# Side-chain swaps in a nanobody against the SCART1 SRCR domain

Target, the SRCR domain of human SCART1: LRLREGQSRCDGRVEVSLDGVWGRVLDDAWDLRGAGVVCRQLGCRGAQQAYDAPAPSRGSVQVALSRVRCLGTETRLTQCNVSATLQEPAGTSRDAGVVCS

Starting nanobody (VHH): EVQLVESGGGLVQPGGSLRLSCAASGRTDNILAMAWFRQAPGQEREFVAGILSRSGLKLYADSVRGRFTNSRDNSKNTLYLQMNSLRAEDTAVYYCAAVLVIDFDDSSGPELEIYWGQGTLVTVSS

Backbone model:
Amino acid sequence: LRLREGQSRCDGRVEVSLDGVWGRVLDDAWDLRGAGVVCRQLGCRGAQQAYDAPAPSRGSVQVALSRVRCLGTETRLTQCNVSATLQEPAGTSRDAGVVCS
Amino acid sequence: EVQLVESGGGLVQPGGSLRLSCAASGRTDNILAMAWFRQAPGQEREFVAGILSRSGLKLYADSVRGRFTNSRDNSKNTLYLQMNSLRAEDTAVYYCAAVLVIDFDDSSGPELEIYWGQGTLVTVSS
């Protein structure tokens, strides 16, 4: 798990490691519960913000979590209710972002 | 270099079943995922189902969840797609795909390359 394009180690666009490849997290219904799991997993403090981040440069095939629903108590993001995909939908959605405290 | 050969397509009535196979050969050691895509006339190629190689995680498009089941025989590098309860909208050319990791770029992550089979036609018609 890592954050990209942020001002610090504890804010930015969420990426998750899937089989050794960095996957995106698509912003379908991204909320503070998911953001909180991310912040705790990284050793940052709690989540201050969950936001829509611009999608990175596109390829023809991308590994991504297409749906993430967290209770908020999980210790790792991949323990949430997740779905994955190899193809981003047409009209490119936005990615999940976090700001930790 | 990876070569993919699909088989099992054909004509079937609505409600019927087919099983597709895809045999991978060549340099298969860097495959991240094997997957099925399909393309109906006048449509863009769409993802159907896939399997990540290391974890075995199975992925399905919402349109086929519950009706299609993919599986992989790791010893033979063969991907299967069991299609049940077929509908007219499932008519398409089905392609096997292998997704490989080419190289790593720390700033943008690994680049992925996809190899395609020649496709196998599935027609669902009464």
């Amino acid at each position: 798990l890592r954050l990209r394009e942020g001002q610090s180690r504890c804010d930015g666009r969420v990426e998750v490691s899937l089989d050794g490849v960095w996957g995106r997290v698509l912003d379908d219904a991204w909320d503070l519960r998911g953001a909180g799991v991310v912040c705790r997993q990284l050793g940052c403090r709690g989540a201050q913000q969950a936001y829509d981040a611009p999608a990175p440069s596109r390829g023809s095939v991308q590994v991504a979590l297409s749906r993430v629903r967290c209770l908020g108590t999980e210790t790792r993001l991949t323990q949430c209710n997740v779905s994955a995909t190899l193809q981003e939908p047409a009209g490119t959605s936005r990615d999940a972002g976090v700001v930790c405290s | 270099e990876v070569q993919l050969v699909e088989s099992g397509g054909g004509l079937v009535q609505p409600g019927g079943s087919l099983r597709l196979s895809c045999a991978a050969s060549g340099r298969t050691d860097n495959i991240l995922a094997m997957a099925w895509f399909r393309q109906a006339p006048g449509q863009e190629r769409e993802f159907v189902a896939g399997i990540l190689s290391r974890s075995g995680l199975k992925l399905y498009a919402d349109s086929v969840r519950g009706r299609f089941t993919n599986s992989r025989d790791n010893s033979k590098n063969t991907l299967y797609l069991q299609m049940n309860s077929l509908r007219a909208e499932d008519t398409a050319v089905y392609y096997c795909a292998a997704v490989l990791v080419i190289d790593f770029d720390d700033s943008s992550g690994p680049e992925l390359e996809i190899y395609w089979g020649q496709g196998t036609l599935v027609t669902v018609s009464s």

In the starting model, the binder's CDR2 meets the target loop residue Asp19 and reaches Ala84 and Thr85. CDR1 and CDR3 share target Val21, while CDR3 also touches Arg4, Val61 and Val63. Framework residues lie against the target loop carrying Leu86 and Gln87. Numbering is sequential along each chain and follows no antibody scheme.

Every structure and outcome here is a computed prediction, untested by experiment. Each trial swaps binder residues in the template, meaning the best design so far, and is judged against it.

## Trial 1: p.Leu112Val

Leu112 in CDR3 packs against target Val61 and Val63. With valine there, computed binding goes down, and the template stays. The variant has no reliable pose, so the idea that valine is too short for this greasy patch remains a guess.

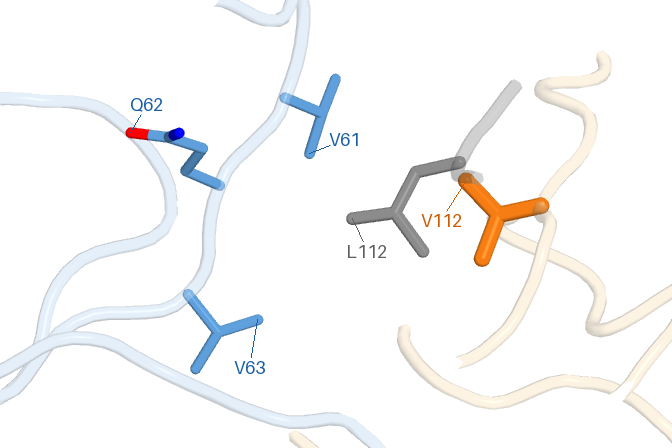
The p.Leu112Val swap near target Val61, Gln62 and Val63, with the old side chain gray, the new one orange and target residues blue. These views use one predicted model apiece and draw its polar contacts as dashes; the discussion ignores those that don't recur across predictions.

## Trial 2: p.Ile114Tyr

Ile114, also in CDR3, rests on target Val61. Tyrosine makes a far better predicted binder, which becomes the template. It hydrogen-bonds to target Gln62 and the backbone of Leu86, probably because its ring delivers a hydroxyl to polar partners that isoleucine cannot use. Elsewhere, binder Leu59 gains packing on target Leu86, binder Tyr60 pairs backbones with Ala84, and binder Asp62 settles against Ser83.

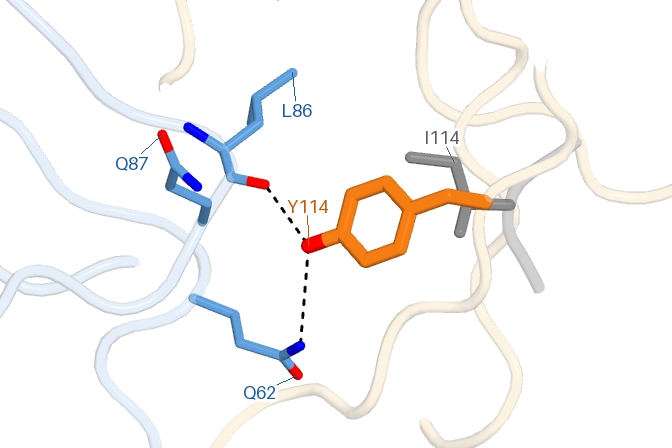
The p.Ile114Tyr swap near target Gln62, Leu86 and Gln87, with the old binder overlaid on the new pose.

## Trial 3: p.Phe104Tyr + p.Tyr114Arg

In CDR3, Phe104 packs on target Val21, and Tyr114 bonds to Gln62 and Leu86. The pair is predicted to be strongly deleterious and is dropped. Tyr104 packs and hydrogen-bonds with target Trp22, but Arg114 only grazes Leu86, and binder contacts with target Ser60 and Ser83 disappear. Losing the bonds at 114 is a plausible cause, though neither swap is isolated.

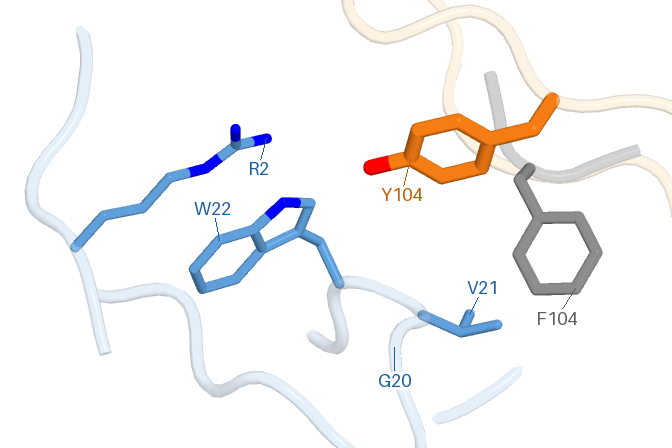
The p.Phe104Tyr swap beside target Arg2, Gly20, Val21 and Trp22.

## Trial 4: p.Asp106Pro

Asp106 in CDR3 makes backbone hydrogen bonds with target Arg2 and Arg4, and a salt bridge with Arg2. Proline is expected to hurt, so the template stands. Pro106 hardly reaches either arginine. It lacks both the charge and a backbone NH, and it stiffens the loop, any of which could matter.

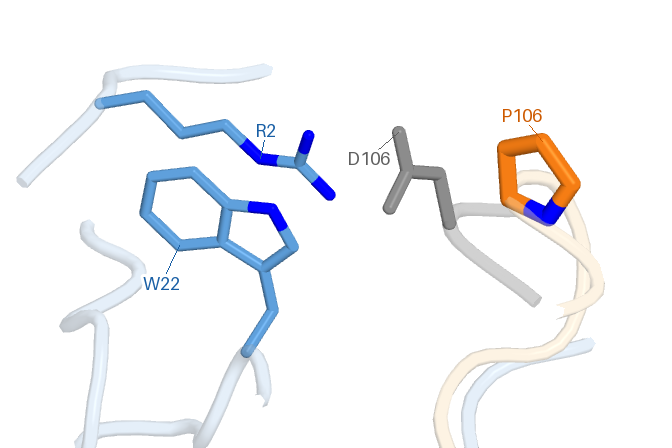
The p.Asp106Pro swap with target Arg2 and Trp22.

## Trial 5: p.Leu52Thr

Leu52 in CDR2 lies against target Leu18 and Asp19. Computed binding goes down sharply with threonine, which is not kept. Thr52 just brushes Asp19, and binder Pro110 and Leu112 lose their packing on target Val63. The shorter, more polar side chain probably cannot cover Leu18, and the loosening seems to extend to CDR3.

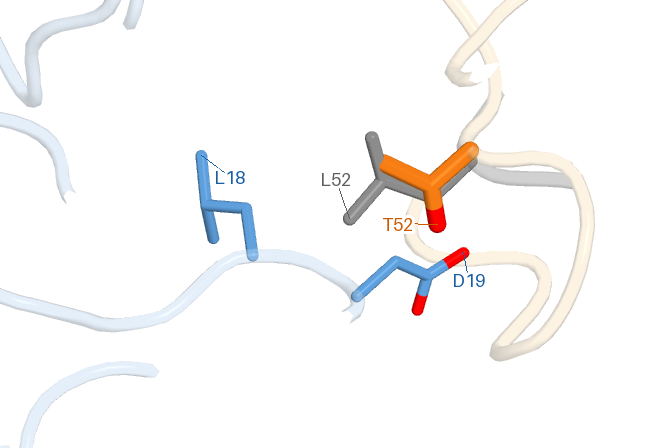
The p.Leu52Thr swap next to target Leu18 and Asp19.

## Trial 6: p.Tyr114Val

Binder Tyr114 links target Gln62 to the Leu86 backbone. The valine variant is a much poorer predicted binder, and tyrosine stays. No trustworthy pose emerges. Like the original isoleucine, valine is branched and has no hydroxyl, so it presumably cannot make that link.

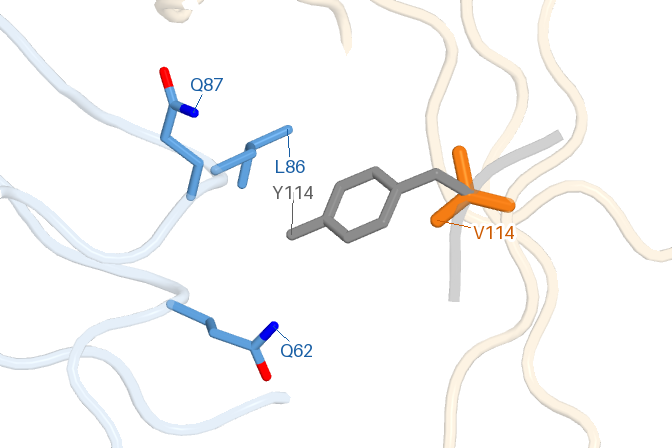
The p.Tyr114Val variant overlaid on the template's pose, near target Gln62, Leu86 and Gln87.

## Trial 7: p.Arg54Phe + p.Asp106Asn

Arg54 in CDR2 packs on target Asp19 and forms a backbone hydrogen bond with it, while binder Asp106 engages Arg2 and Arg4. Together the swaps are expected to hurt badly, and both are discarded. The pose is too uncertain to read. Each swap removes a charge near an oppositely charged target residue, but their effects cannot be separated.

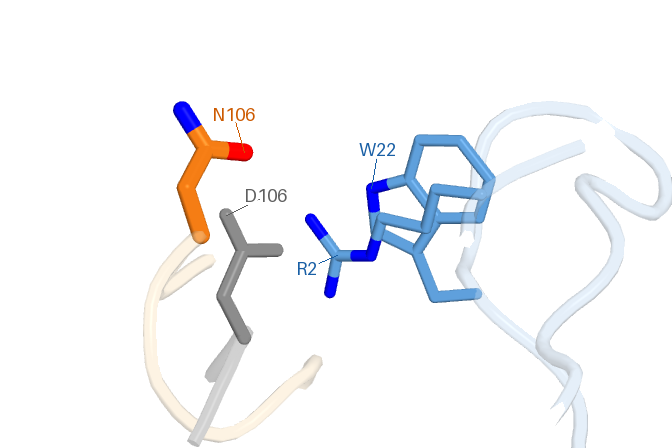
The p.Asp106Asn swap near target Arg2 and Trp22.

## Trial 8: p.Ser53Gly + p.Leu57Ser

In CDR2, Ser53 has a backbone hydrogen bond with target Asp19, and Leu57 packs on Thr78. The combination is predicted to be highly deleterious, leaving the template unchanged. The model cannot place this variant with confidence. Glycine may loosen the loop and serine gives up nonpolar surface, so either could be responsible.

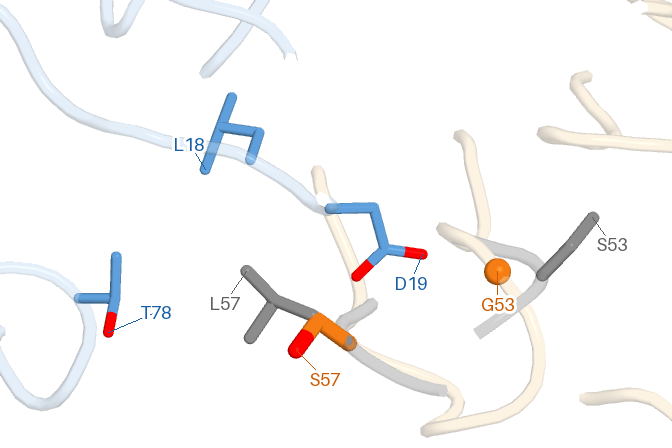
The p.Ser53Gly + p.Leu57Ser variant overlaid on the template's pose, with target Leu18, Asp19 and Thr78.

## Trial 9: p.Val99Leu

Val99, at the base of CDR3, only skims target Leu86. With leucine, computed binding goes down steeply, and valine is retained. Leu99 finds no stable contact and the pose shifts: binder Phe47 and Tyr60 lose target Ala84, and Leu52 loses Leu18. The extra bulk may disturb how CDR3 sits on the nanobody, displacing contacts far from the swap.

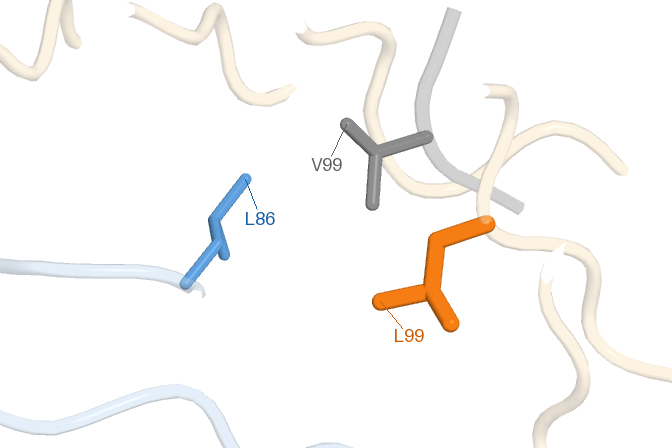
The p.Val99Leu swap with target Leu86.

## Trial 10: p.Ser107Asp + p.Gly109Phe

In CDR3, Ser107 has only marginal contact with target Arg58, as does Gly109 with Ser60. The pair is predicted to be beneficial and becomes the template. Phe109 packs among target Glu15, Trp22, Gly23, Arg24, Pro56 and Val61, whereas Asp107 merely brushes Arg2 and Arg4. The price is binder Asp106's salt bridge with Arg2 and the backbone bonds from Ser108 and Pro110 to target Ser60. Burying a ring where glycine offered no side chain probably outweighs these losses, although neither swap is tried alone.

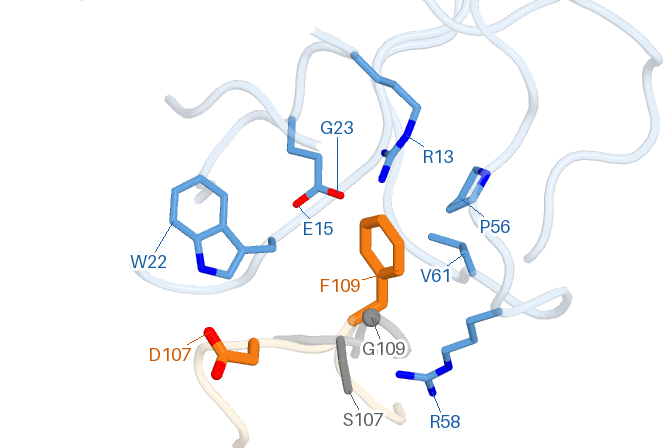
The p.Ser107Asp + p.Gly109Phe swaps among target Arg13, Glu15, Trp22, Gly23, Pro56, Arg58 and Val61.

## Trial 11: p.Leu32Ile

Leu32 in CDR1 sits against target Val21. Its isomer gives a far poorer predicted binder and is set aside. Ile32 still packs on Val21, so the contacts do not explain the drop. Branching closer to the backbone may suit this spot badly.

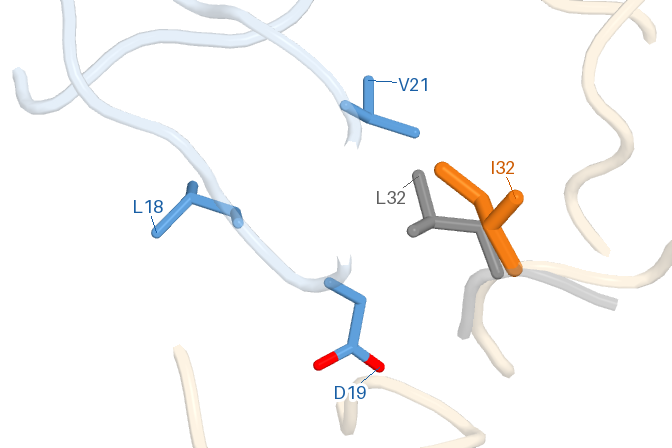
The p.Leu32Ile swap beside target Leu18, Asp19 and Val21.

## Trial 12: p.Arg54Lys + p.Tyr114Phe

Binder Arg54 holds target Asp19 through packing and a backbone bond, and Tyr114 bonds to Gln62 and Leu86. Computed binding goes down, so the template is unchanged. Lys54 preserves the contacts with Asp19, while Phe114 scarcely touches its partners. This points to the missing hydroxyl, in line with the other variants at 114, though lysine may contribute.

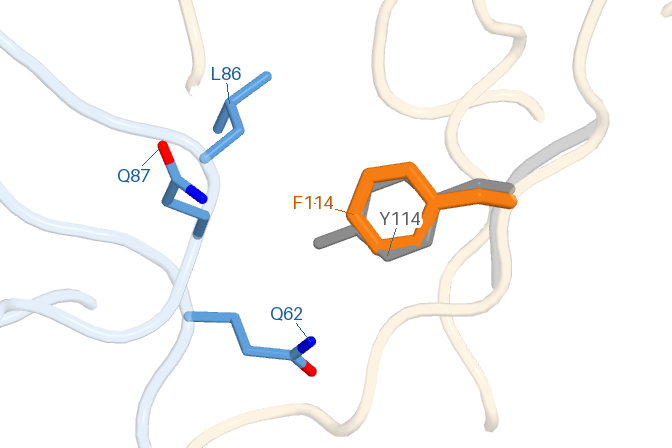
The p.Tyr114Phe swap near target Gln62, Leu86 and Gln87.

## Trial 13: p.Ser108Glu

Ser108 in CDR3 now lightly touches target Arg2, Trp22 and Arg58. Glutamate is expected to help and joins the template. Glu108 itself only grazes Trp22, but neighboring Asp107 gains a backbone hydrogen bond with target Arg2. The benefit may come from a small loop adjustment or from added negative charge near the target's arginines, though Glu108 forms no salt bridge.

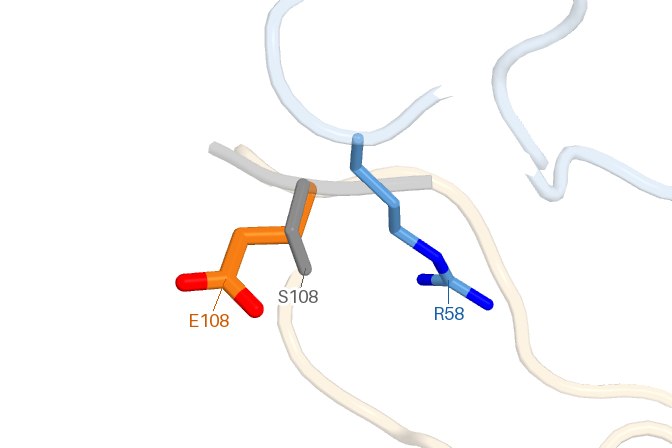
The p.Ser108Glu swap with target Arg58.

## Trial 14: p.Asp106His + p.Phe109Leu

Binder Asp106 now makes a backbone hydrogen bond with target Trp22, and Phe109 fills the patch stretching from Glu15 to Val61. The double variant is a poorer predicted binder and is not kept. His106 retains the backbone bond. Leu109 still packs on Glu15, Trp22, Gly23 and Arg24 but misses Pro56 and Val61. Binder Pro110 and Leu112 gain target Val63, and Leu112 also reaches Leu86, without making up the difference. Incomplete filling of the patch is a likely cause, but the charge lost at 106 may also count.

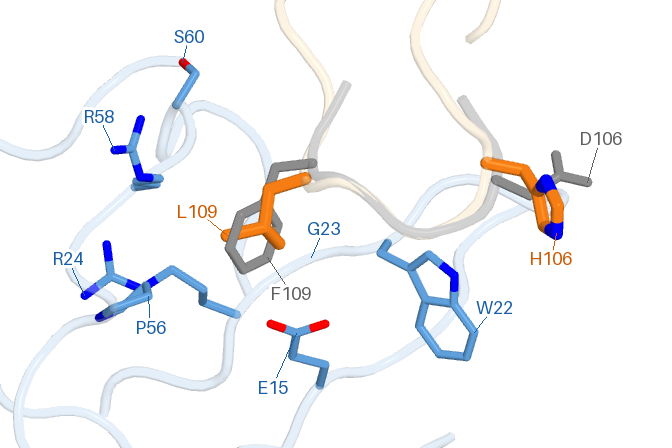
The p.Asp106His + p.Phe109Leu swaps among target Glu15, Trp22, Gly23, Arg24, Pro56, Arg58 and Ser60.

## Trial 15: p.Ser53Asn

Ser53 in CDR2 has its backbone hydrogen bond with target Asp19. Asparagine is predicted to be neutral, and the template keeps serine. Asn53 makes only slight contact with Asp19, which suggests that this particular bond is dispensable.

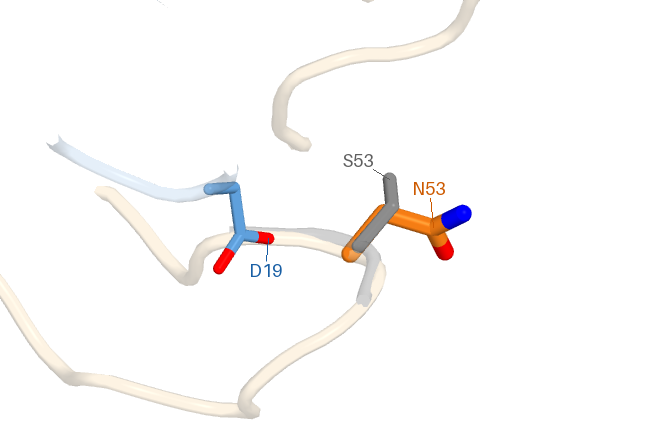
The p.Ser53Asn swap next to target Asp19.

## Trial 16: p.Leu112Asp

In the current template, binder Leu112 packs on target Gln62 and forms a backbone hydrogen bond with it. Aspartate is expected to hurt severely and is rejected. As with valine, no dependable pose results. Both replacements suggest a need for leucine's nonpolar reach, and aspartate may add the cost of partly burying a charge.

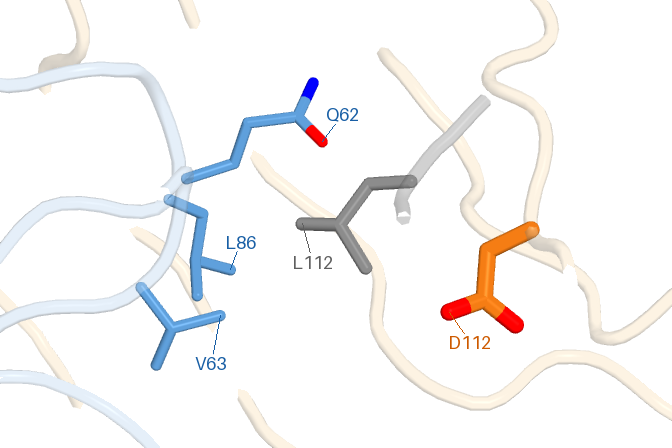
The p.Leu112Asp variant overlaid on the template's pose, near target Gln62, Val63 and Leu86.

## Trial 17: p.Ser53Pro

Binder Ser53 again starts with its backbone bond to target Asp19. Proline sends computed binding far down, so serine remains. Pro53 has little contact with Asp19, and in CDR3 the backbone bond to target Arg2 passes from Asp107 to Asp106. Since asparagine gives up the Asp19 bond at no evident cost, the likelier problem is that proline's ring distorts CDR2.

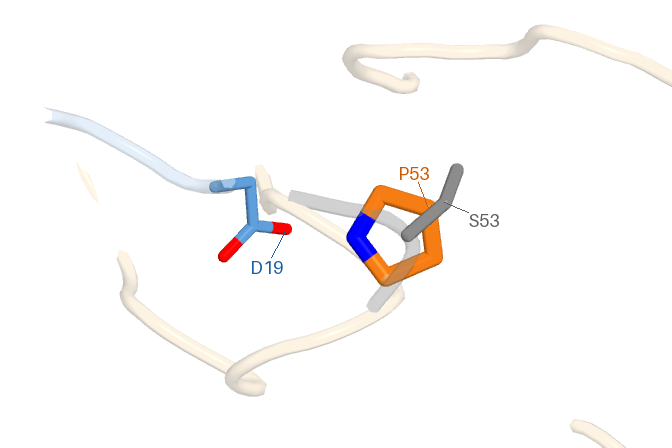
The p.Ser53Pro swap beside target Asp19.

## Trial 18: p.Pro110Ile

Pro110 in CDR3 packs against target Val21 and Trp22. Isoleucine is predicted to be deleterious, and the template holds. Ile110 only skims target Gly59 and Gln62. Binder Leu112 gains Val63, but Phe109 loses Glu15 and Trp22, and Asp107 loses its bond with Arg2. Proline probably shapes the turn that seats the neighboring phenylalanine.

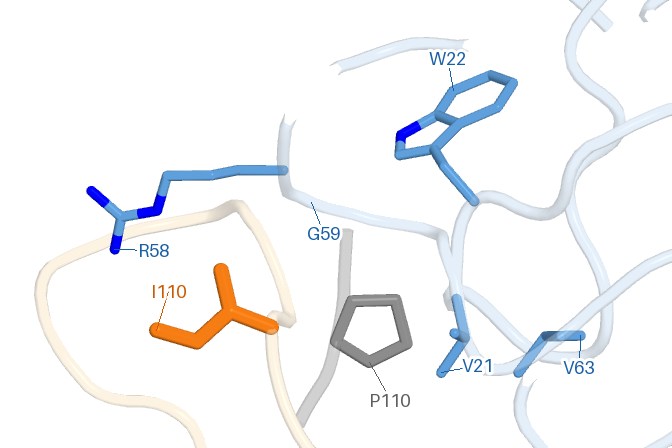
The p.Pro110Ile swap among target Val21, Trp22, Arg58, Gly59 and Val63.

## The resulting design

The best design is the template from trial 13, carrying p.Ser107Asp + p.Ser108Glu + p.Gly109Phe + p.Ile114Tyr. It is a far better predicted binder than the start, and its interface is modelled with confidence.

Final sequence: EVQLVESGGGLVQPGGSLRLSCAASGRTDNILAMAWFRQAPGQEREFVAGILSRSGLKLYADSVRGRFTNSRDNSKNTLYLQMNSLRAEDTAVYYCAAVLVIDFDDDEFPELEYYWGQGTLVTVSS

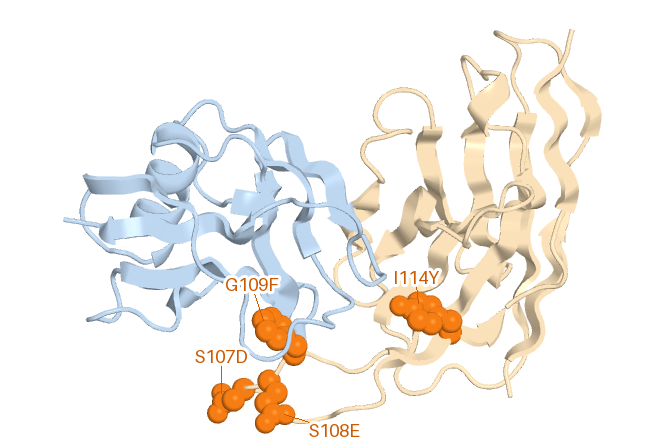
The whole final complex, with the target pale blue, the binder pale orange and the side chains that differ from the start as orange spheres.

## What this target wants from a binder

In CDR3, the predictions favor tyrosine at 114, hydrogen-bonded to target Gln62 and the Leu86 backbone. They also favor an aromatic ring at 109, spanning the patch around target Trp22, Pro56 and Val61, with proline beside it at 110 and leucine at 112. Acidic residues at 106 to 108 appear to suit the arginine-rich surroundings, although only Glu108 is isolated as a gain and their final bonds involve the backbone.

In CDR1 and CDR2, the models prefer leucine at 32 against target Val21 and at 52 against Leu18, with residues 53 to 55 cradling Asp19. Position 53 accepts serine or asparagine. Binder Phe37, Arg45, Phe47, Leu59, Tyr60, Asp62 and Arg65 line the target stretch from Asn81 to Gln87, and Asp62 also forms a salt bridge with target Arg67, but none of these is varied.

The predictions disfavor shorter or differently branched replacements for the interface leucines, a charge at 112, extra bulk at 99, proline at 53 or 106, and loss of the tyrosine at 114. Even swaps that look conservative can cost a great deal of computed binding on this surface.